# Side-chain requirements of a minibinder against a GntR family regulator

The target is a GntR family transcriptional regulator from Myxococcota, and the sequence used may represent just one of its domains.

Target sequence: MPLEVELDYDRGLPVYRQIYEAVTRALASGRLGSDEQLPTIVELAAQLGINPNTVARAYRDLEHDGHIVGKRGRGTFPAPDRKPAEGSRDDVLRDIYERAIRDGARHGLSPRDILRYFRKATTDG

The site centers on a helix carrying Pro52, Asn53, Ala56, Arg57 and Arg60, preceded by Asn51. It also includes the stretch from Gly12 to Tyr16, Ile41, and a glycine-rich hairpin from Gly70 to Thr76. The binder is a 90-residue miniprotein that presents a β-sheet to this surface.

Starting binder sequence: MEKIKILGPFPQDDPDLYYFEITFETDDGKLELSGLADKKKKVFNAEVIYYDKKTNSFLEFDVGENIPAESVEEAIEIAKKIAKIFLKLL

All structures and binding outcomes here are computational estimates, and none has been measured. Each design makes substitutions in the baseline, the best binder so far, and is compared with it.

## The sheet near target Asn53, and the binder helix

The first design, Asn45Ala, removes a strand 4 amide that hydrogen-bonds to target Asn51. Computed binding goes up, and this becomes the baseline. Alanine only grazes target Asn51, Pro52 and Asn53, but binder Gly35 gains a backbone hydrogen bond to Asn53, and binder Glu65 settles against Asn51 and Pro52. A smaller side chain probably lets the sheet approach more closely.

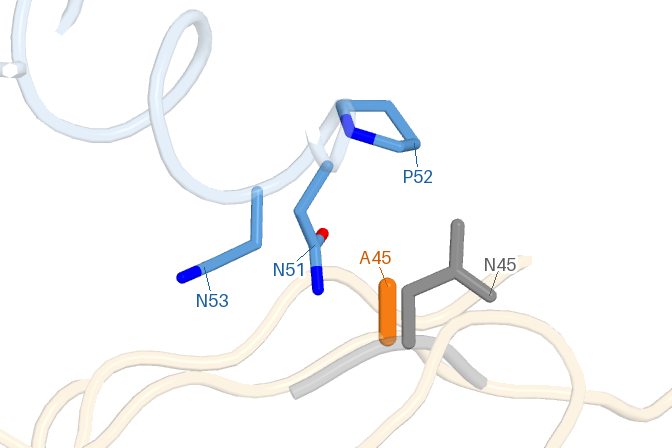
Asn45Ala beside target Asn51, Pro52 and Asn53, with the old side chain gray, the new one orange and target residues blue. The close-ups each come from a single predicted structure, whose polar contacts are dashed; a bond that most other predictions lack is treated as absent in the text.

Glu74Ala changes a helix residue with no consistent target contact. It is predicted to be harmless but brings no gain, so the baseline stands. Alanine makes no consistent contact either.

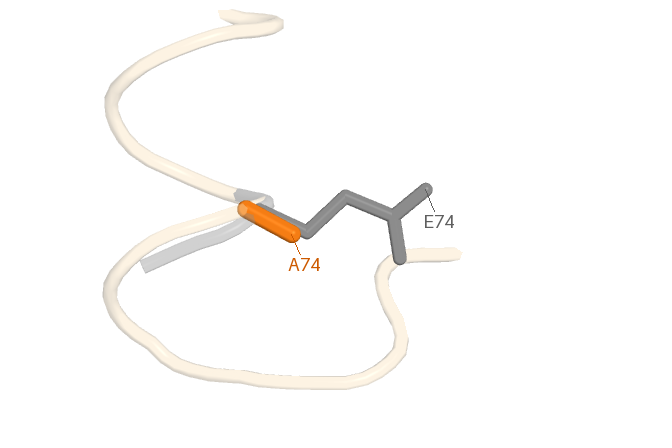
Glu74Ala, with no target residue near enough to draw.

Gly35Pro alters the strand 3 residue whose backbone bonds to target Asn53. The design scores below the baseline. That bond disappears, as does one from binder Asp13 to the target Thr76 backbone. Proline lacks an amide hydrogen and fits poorly in strands, either of which could be responsible.

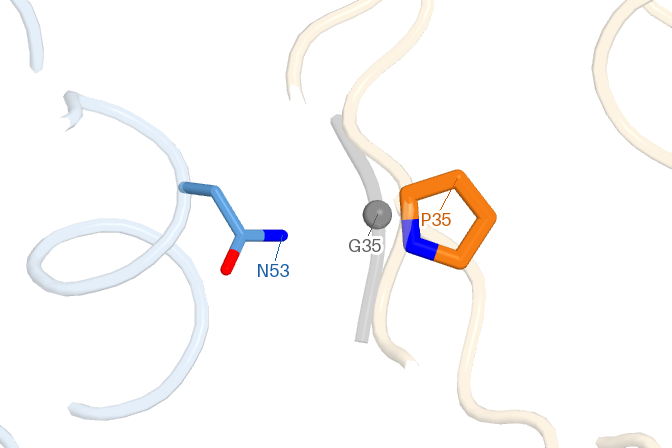
Gly35Pro beside target Asn53.

Ala45Met lengthens the side chain that lightly touches target Asn51 to Asn53, and is computed to be unfavorable. Methionine rests on Pro52 and Asn53, but binder Gly35 and Ala46 lose their backbone bonds to target Asn53 and Asn51, and binder Asp13 again loses its Thr76 backbone bond. The bulk may prop the surfaces apart.

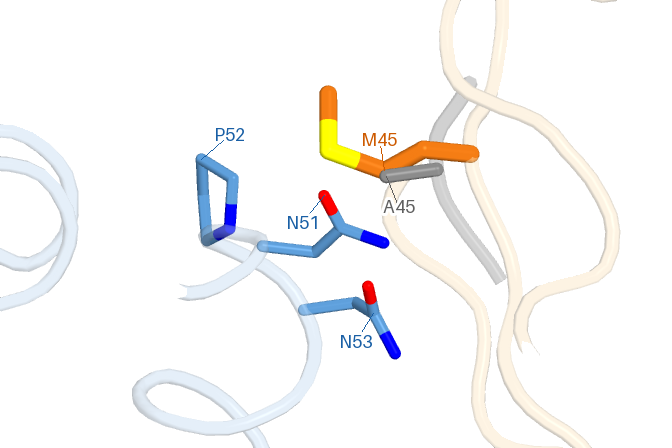
Ala45Met against target Asn51, Pro52 and Asn53.

## The binder loop and the middle of the sheet

Binder Asp13 lies on target Gly70 and Gly75, pairs backbones with Gly73 and hydrogen-bonds to Thr76. Asp13Ala is predicted to be helpful and is carried forward. The Thr76 bonds vanish, while the glycine contacts all remain. Those bonds may not have repaid the cost of stripping water from a carboxylate.

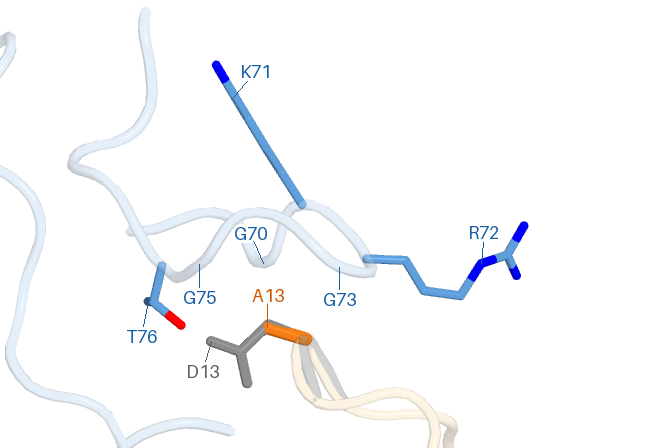
Asp13Ala at the target hairpin, including Gly70, Gly73, Gly75 and Thr76.

The next design combines Ala46Arg and Glu47Leu. Ala46 bonds through its backbone to target Asn51, and Glu47 hydrogen-bonds to target Thr54. Computed binding goes down sharply. Both bonds are lost, along with the binder's Gly35 bond and its Glu60 contacts to target Pro14 and Val15. New contacts from binder Ala45 and Asp62 suggest a shifted sheet, but neither substitution can be blamed alone.

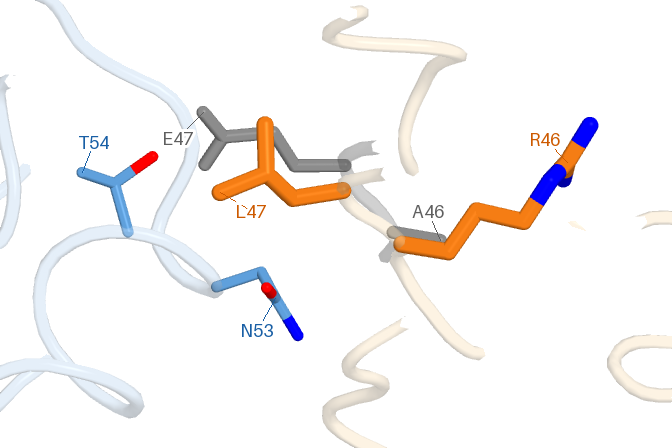
Ala46Arg and Glu47Leu near target Asn53 and Thr54.

Leu36Tyr replaces a strand 3 leucine nestled against target Pro52, Asn53 and Ala56. It scores far below the baseline, and no reliable complex is predicted. With no contacts to inspect, one can only suppose that the ring is too large for this patch.

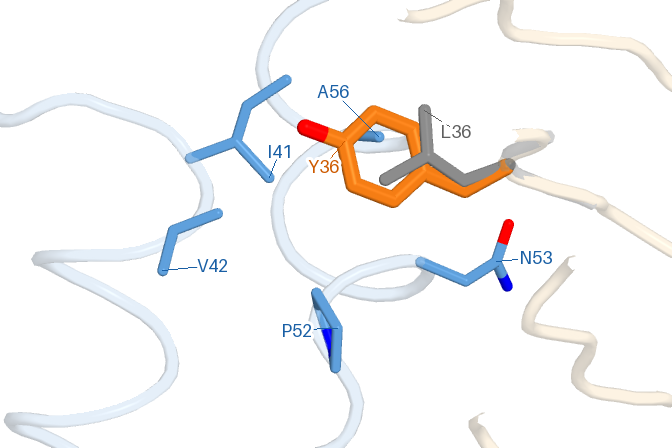
Leu36Tyr overlaid on the baseline pose, near target Ile41, Pro52, Asn53 and Ala56.

Leu36Met revisits that patch, together with Glu60Asp, which shortens a residue touching target Pro14 and bonding to the Val15 backbone. The pair is computed to be strongly unfavorable. Methionine keeps Pro52 and Ala56, reaches target Ile41 and makes a backbone bond to Asn53, whereas aspartate holds no stable contact. Lost reach is a plausible cause, although methionine may contribute.

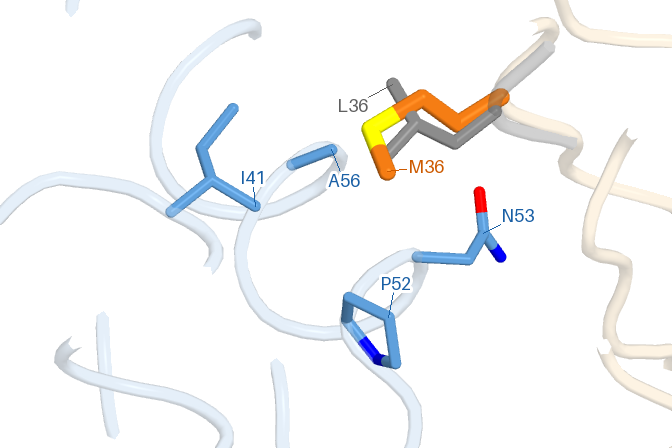
Leu36Met among target Ile41, Pro52, Asn53 and Ala56.

Ala45Met now returns on the baseline containing Ala13, again replacing light contact with target Asn51 to Asn53. Computed binding goes down. Methionine lies on Pro52 and Asn53, and this time binder Glu65 loses its hold on Pro52, again suggesting crowding.

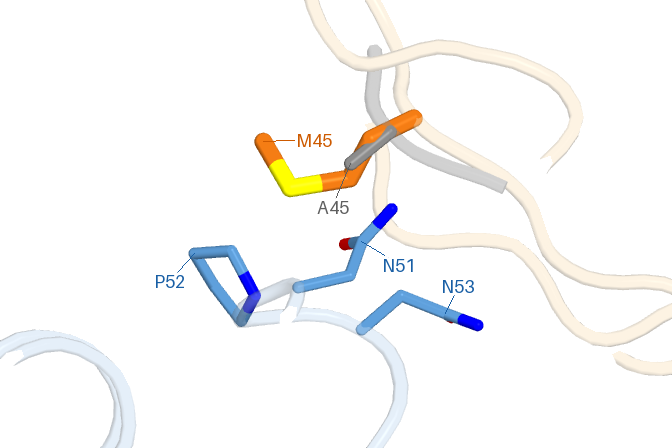
Ala45Met in the Ala13 background, beside target Asn51, Pro52 and Asn53.

Ala13Glu puts an acid where alanine meets target Gly70, Gly73 and Gly75. It is predicted to be harmful. The Gly73 bond and Gly75 contact survive, but the Gly70 contact does not. Since alanine outscores both acids, the hairpin seems to prefer a small, neutral partner.

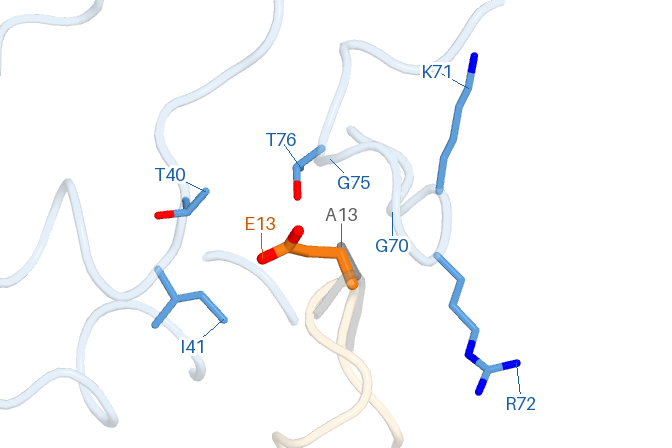
Ala13Glu near target Ile41, Gly70, Gly75 and Thr76.

## The target's arginines and N-terminal loop

Glu32Lys reverses the charge of a residue that forms a salt bridge with target Arg57. Computed binding goes down steeply, and the model finds no dependable placement for the binder. Exchanging attraction for repulsion is the likely cause.

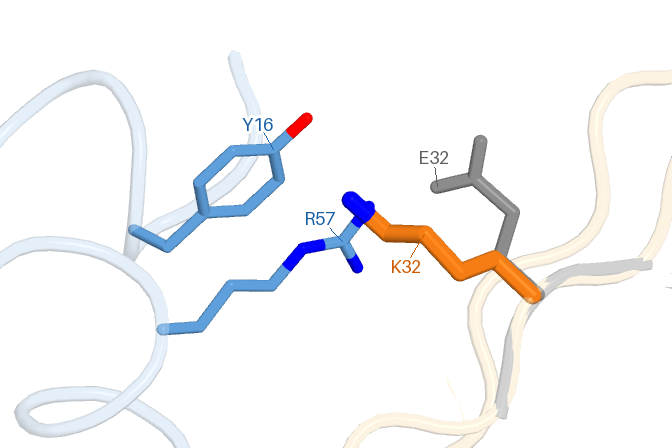
Glu32Lys overlaid on the baseline pose, near target Tyr16 and Arg57.

Phe58His changes a strand 5 ring lying across target Gly12, Leu13 and Pro14. The design scores below the baseline. Histidine keeps these contacts, but binder Glu60 loses its bond to target Val15. A smaller, more polar ring probably suits this nonpolar loop less well.

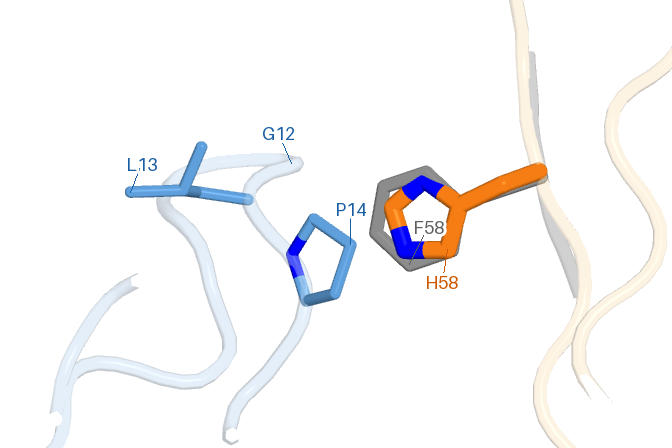
Phe58His against target Gly12, Leu13 and Pro14.

Binder Tyr19, on strand 2, lies against target Ala56, Arg57 and Arg60. Tyr19Arg is predicted to be very harmful and yields no trustworthy complex. It presumably sacrifices aromatic packing while placing a positive charge between the arginines.

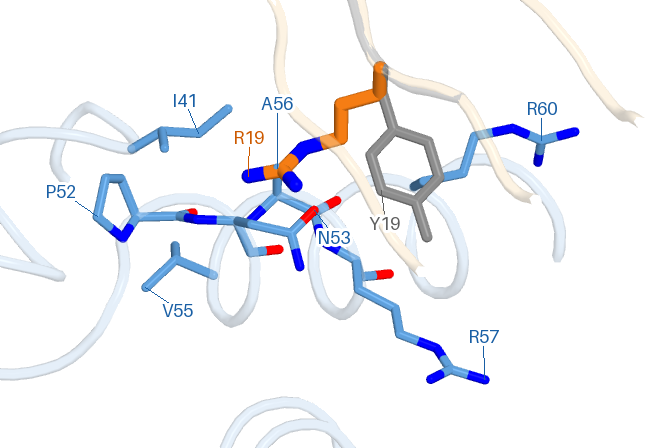
Tyr19Arg overlaid on the baseline pose, near target Ala56, Arg57 and Arg60.

Tyr19Gln replaces the same ring, accompanied by Gly64Thr at a glycine whose backbone bonds to target Asn51. The combination scores far below the baseline. Glutamine retains Ala56 and Arg60 but not Arg57, and threonine has no lasting contact. Binder Ser34 and Gly35 also lose bonds to target Asn53, and Ala13 leaves target Gly70. The result fits a need for the ring, but either substitution could be responsible.

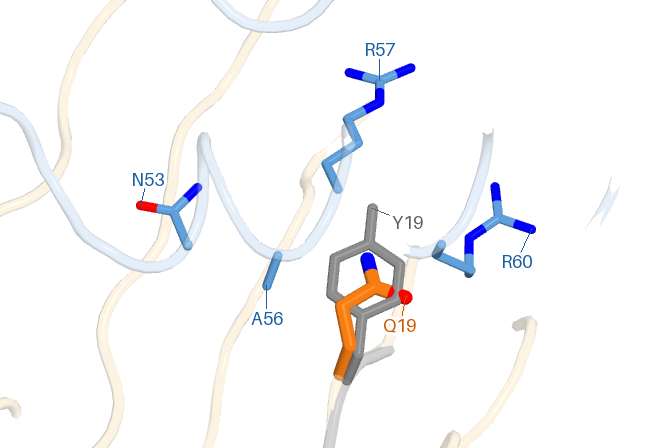
Tyr19Gln beside target Asn53, Ala56, Arg57 and Arg60.

Gln12Phe enlarges a loop residue that only brushes target Ile41 and Arg72. Computed binding is essentially unchanged, and the substitution is not kept. Phenylalanine contacts target Ile41, Ala56, Tyr59 and Arg60, so the contacts do not explain the absence of a gain.

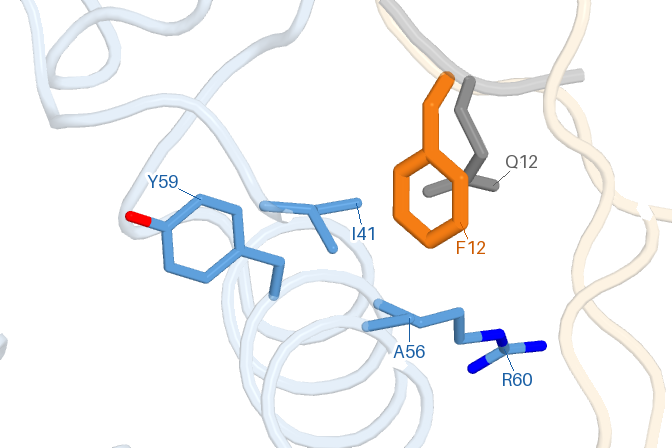
Gln12Phe among target Ile41, Ala56, Tyr59 and Arg60.

Ala45Ile and Phe58Tyr together change the light contact at target Asn51 to Asn53 and the ring on target Gly12 to Pro14. The design is computed to be highly unfavorable. Tyrosine keeps the packing and adds a bond to the Leu13 backbone. Isoleucine presses on Asn51 to Asn53, while binder Gly35, Ala46 and Gly64 lose their backbone bonds there. This resembles the crowding by methionine, although tyrosine's share is unknown.

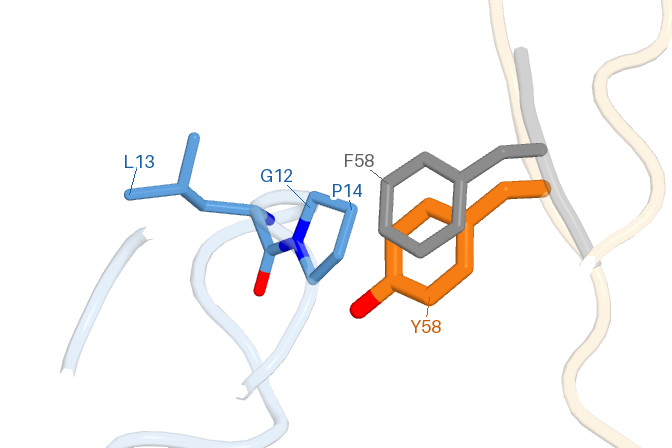
Phe58Tyr against target Gly12, Leu13 and Pro14.

## Strands 4 and 5, and the binder helix

Glu47Gly and Tyr51Trp replace side chains that hydrogen-bond to target Thr54 and Tyr16, respectively. Computed binding goes up, and both enter the baseline. Glycine makes a backbone bond to target Asn53, and tryptophan rests on target Pro14. Binder Ser34, Ala45 and Asp62 gain packing on target Arg57, Pro52 and Asn51, respectively, while Ser34, Gly35 and Leu36 give up some contact with Asn53. The sheet appears to reseat, and the credit cannot be divided between the substitutions.

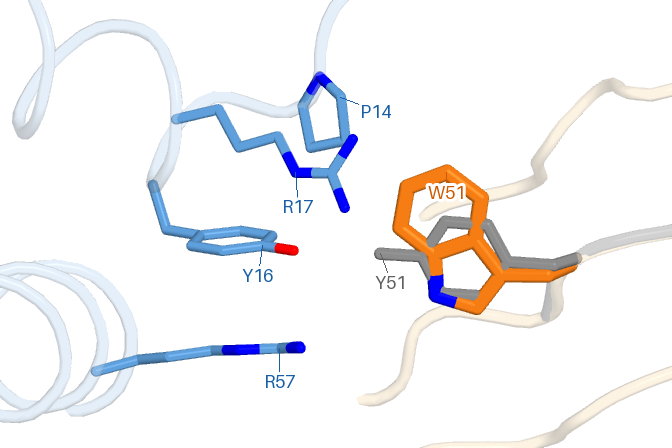
Tyr51Trp near target Pro14, Tyr16, Arg17 and Arg57.

Asp62Asn neutralizes a residue that touches and hydrogen-bonds to target Asn51. The design scores level with the baseline, which is retained. Asparagine only skims Asn51, and binder Gly47 and Glu60 lose their bonds. However, binder Ala46 switches its bond from Asn51 to target Asn53, where Leu36 and Ala45 also gain contact, perhaps offsetting the losses.

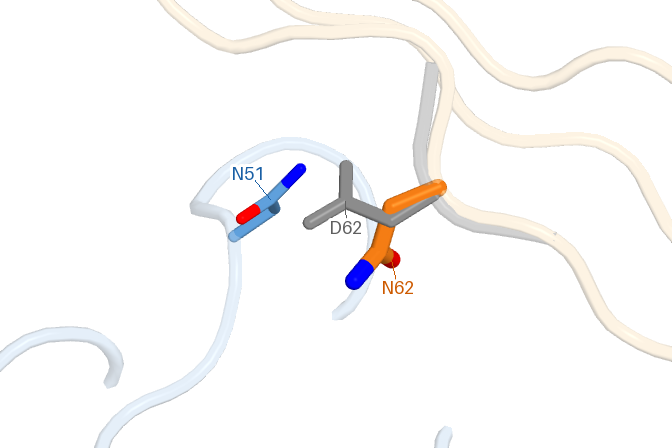
Asp62Asn beside target Asn51.

Glu74Ala is tested on this newer baseline, where the glutamate still has no regular target partner. It is computed to be neutral and is not adopted. Alanine likewise stays clear of the interface.

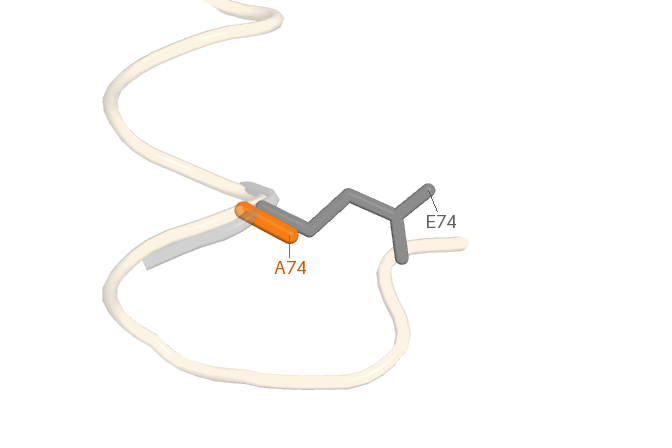
Glu74Ala in the newer baseline, with no target residue close enough to show.

## The interface as a whole

The best design carries Asp13Ala, Asn45Ala, Glu47Gly and Tyr51Trp. It scores far above the starting binder, and its interface is predicted with confidence.

Final binder sequence: MEKIKILGPFPQADPDLYYFEITFETDDGKLELSGLADKKKKVFAAGVIYWDKKTNSFLEFDVGENIPAESVEEAIEIAKKIAKIFLKLL

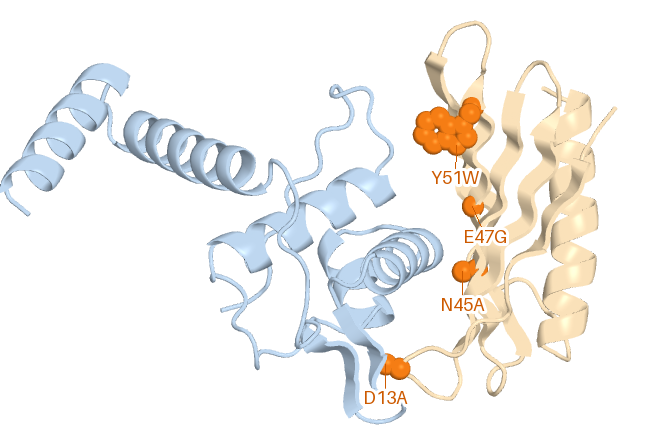
The final complex, with the target pale blue, the binder pale orange and the substituted side chains as orange spheres.

At the target's central helix, the predictions favor an acid at binder position 32 opposite Arg57, tyrosine at 19 across Ala56, Arg57 and Arg60, and leucine at 36 on Pro52 and Ala56. Around target Asn51 to Asn53, they favor small residues that appear to let the backbone approach: Gly35 and Ala45, with Ala46, Gly47 and Gly64 supported only by combined substitutions.

At the edges, the target hairpin is best matched by alanine at binder position 13, and the loop around target Pro14 by phenylalanine at 58. Binder Trp51 and Glu60 also meet Pro14, though neither is tested alone. Positions 12, 62 and 74 tolerate the substitutions tried.

The predictions argue against positive charge at binder positions 19 and 32, acids at 13, proline at 35, tyrosine at 36, histidine at 58 and bulk at 45. Close fit appears to matter more to this target than added side-chain contacts.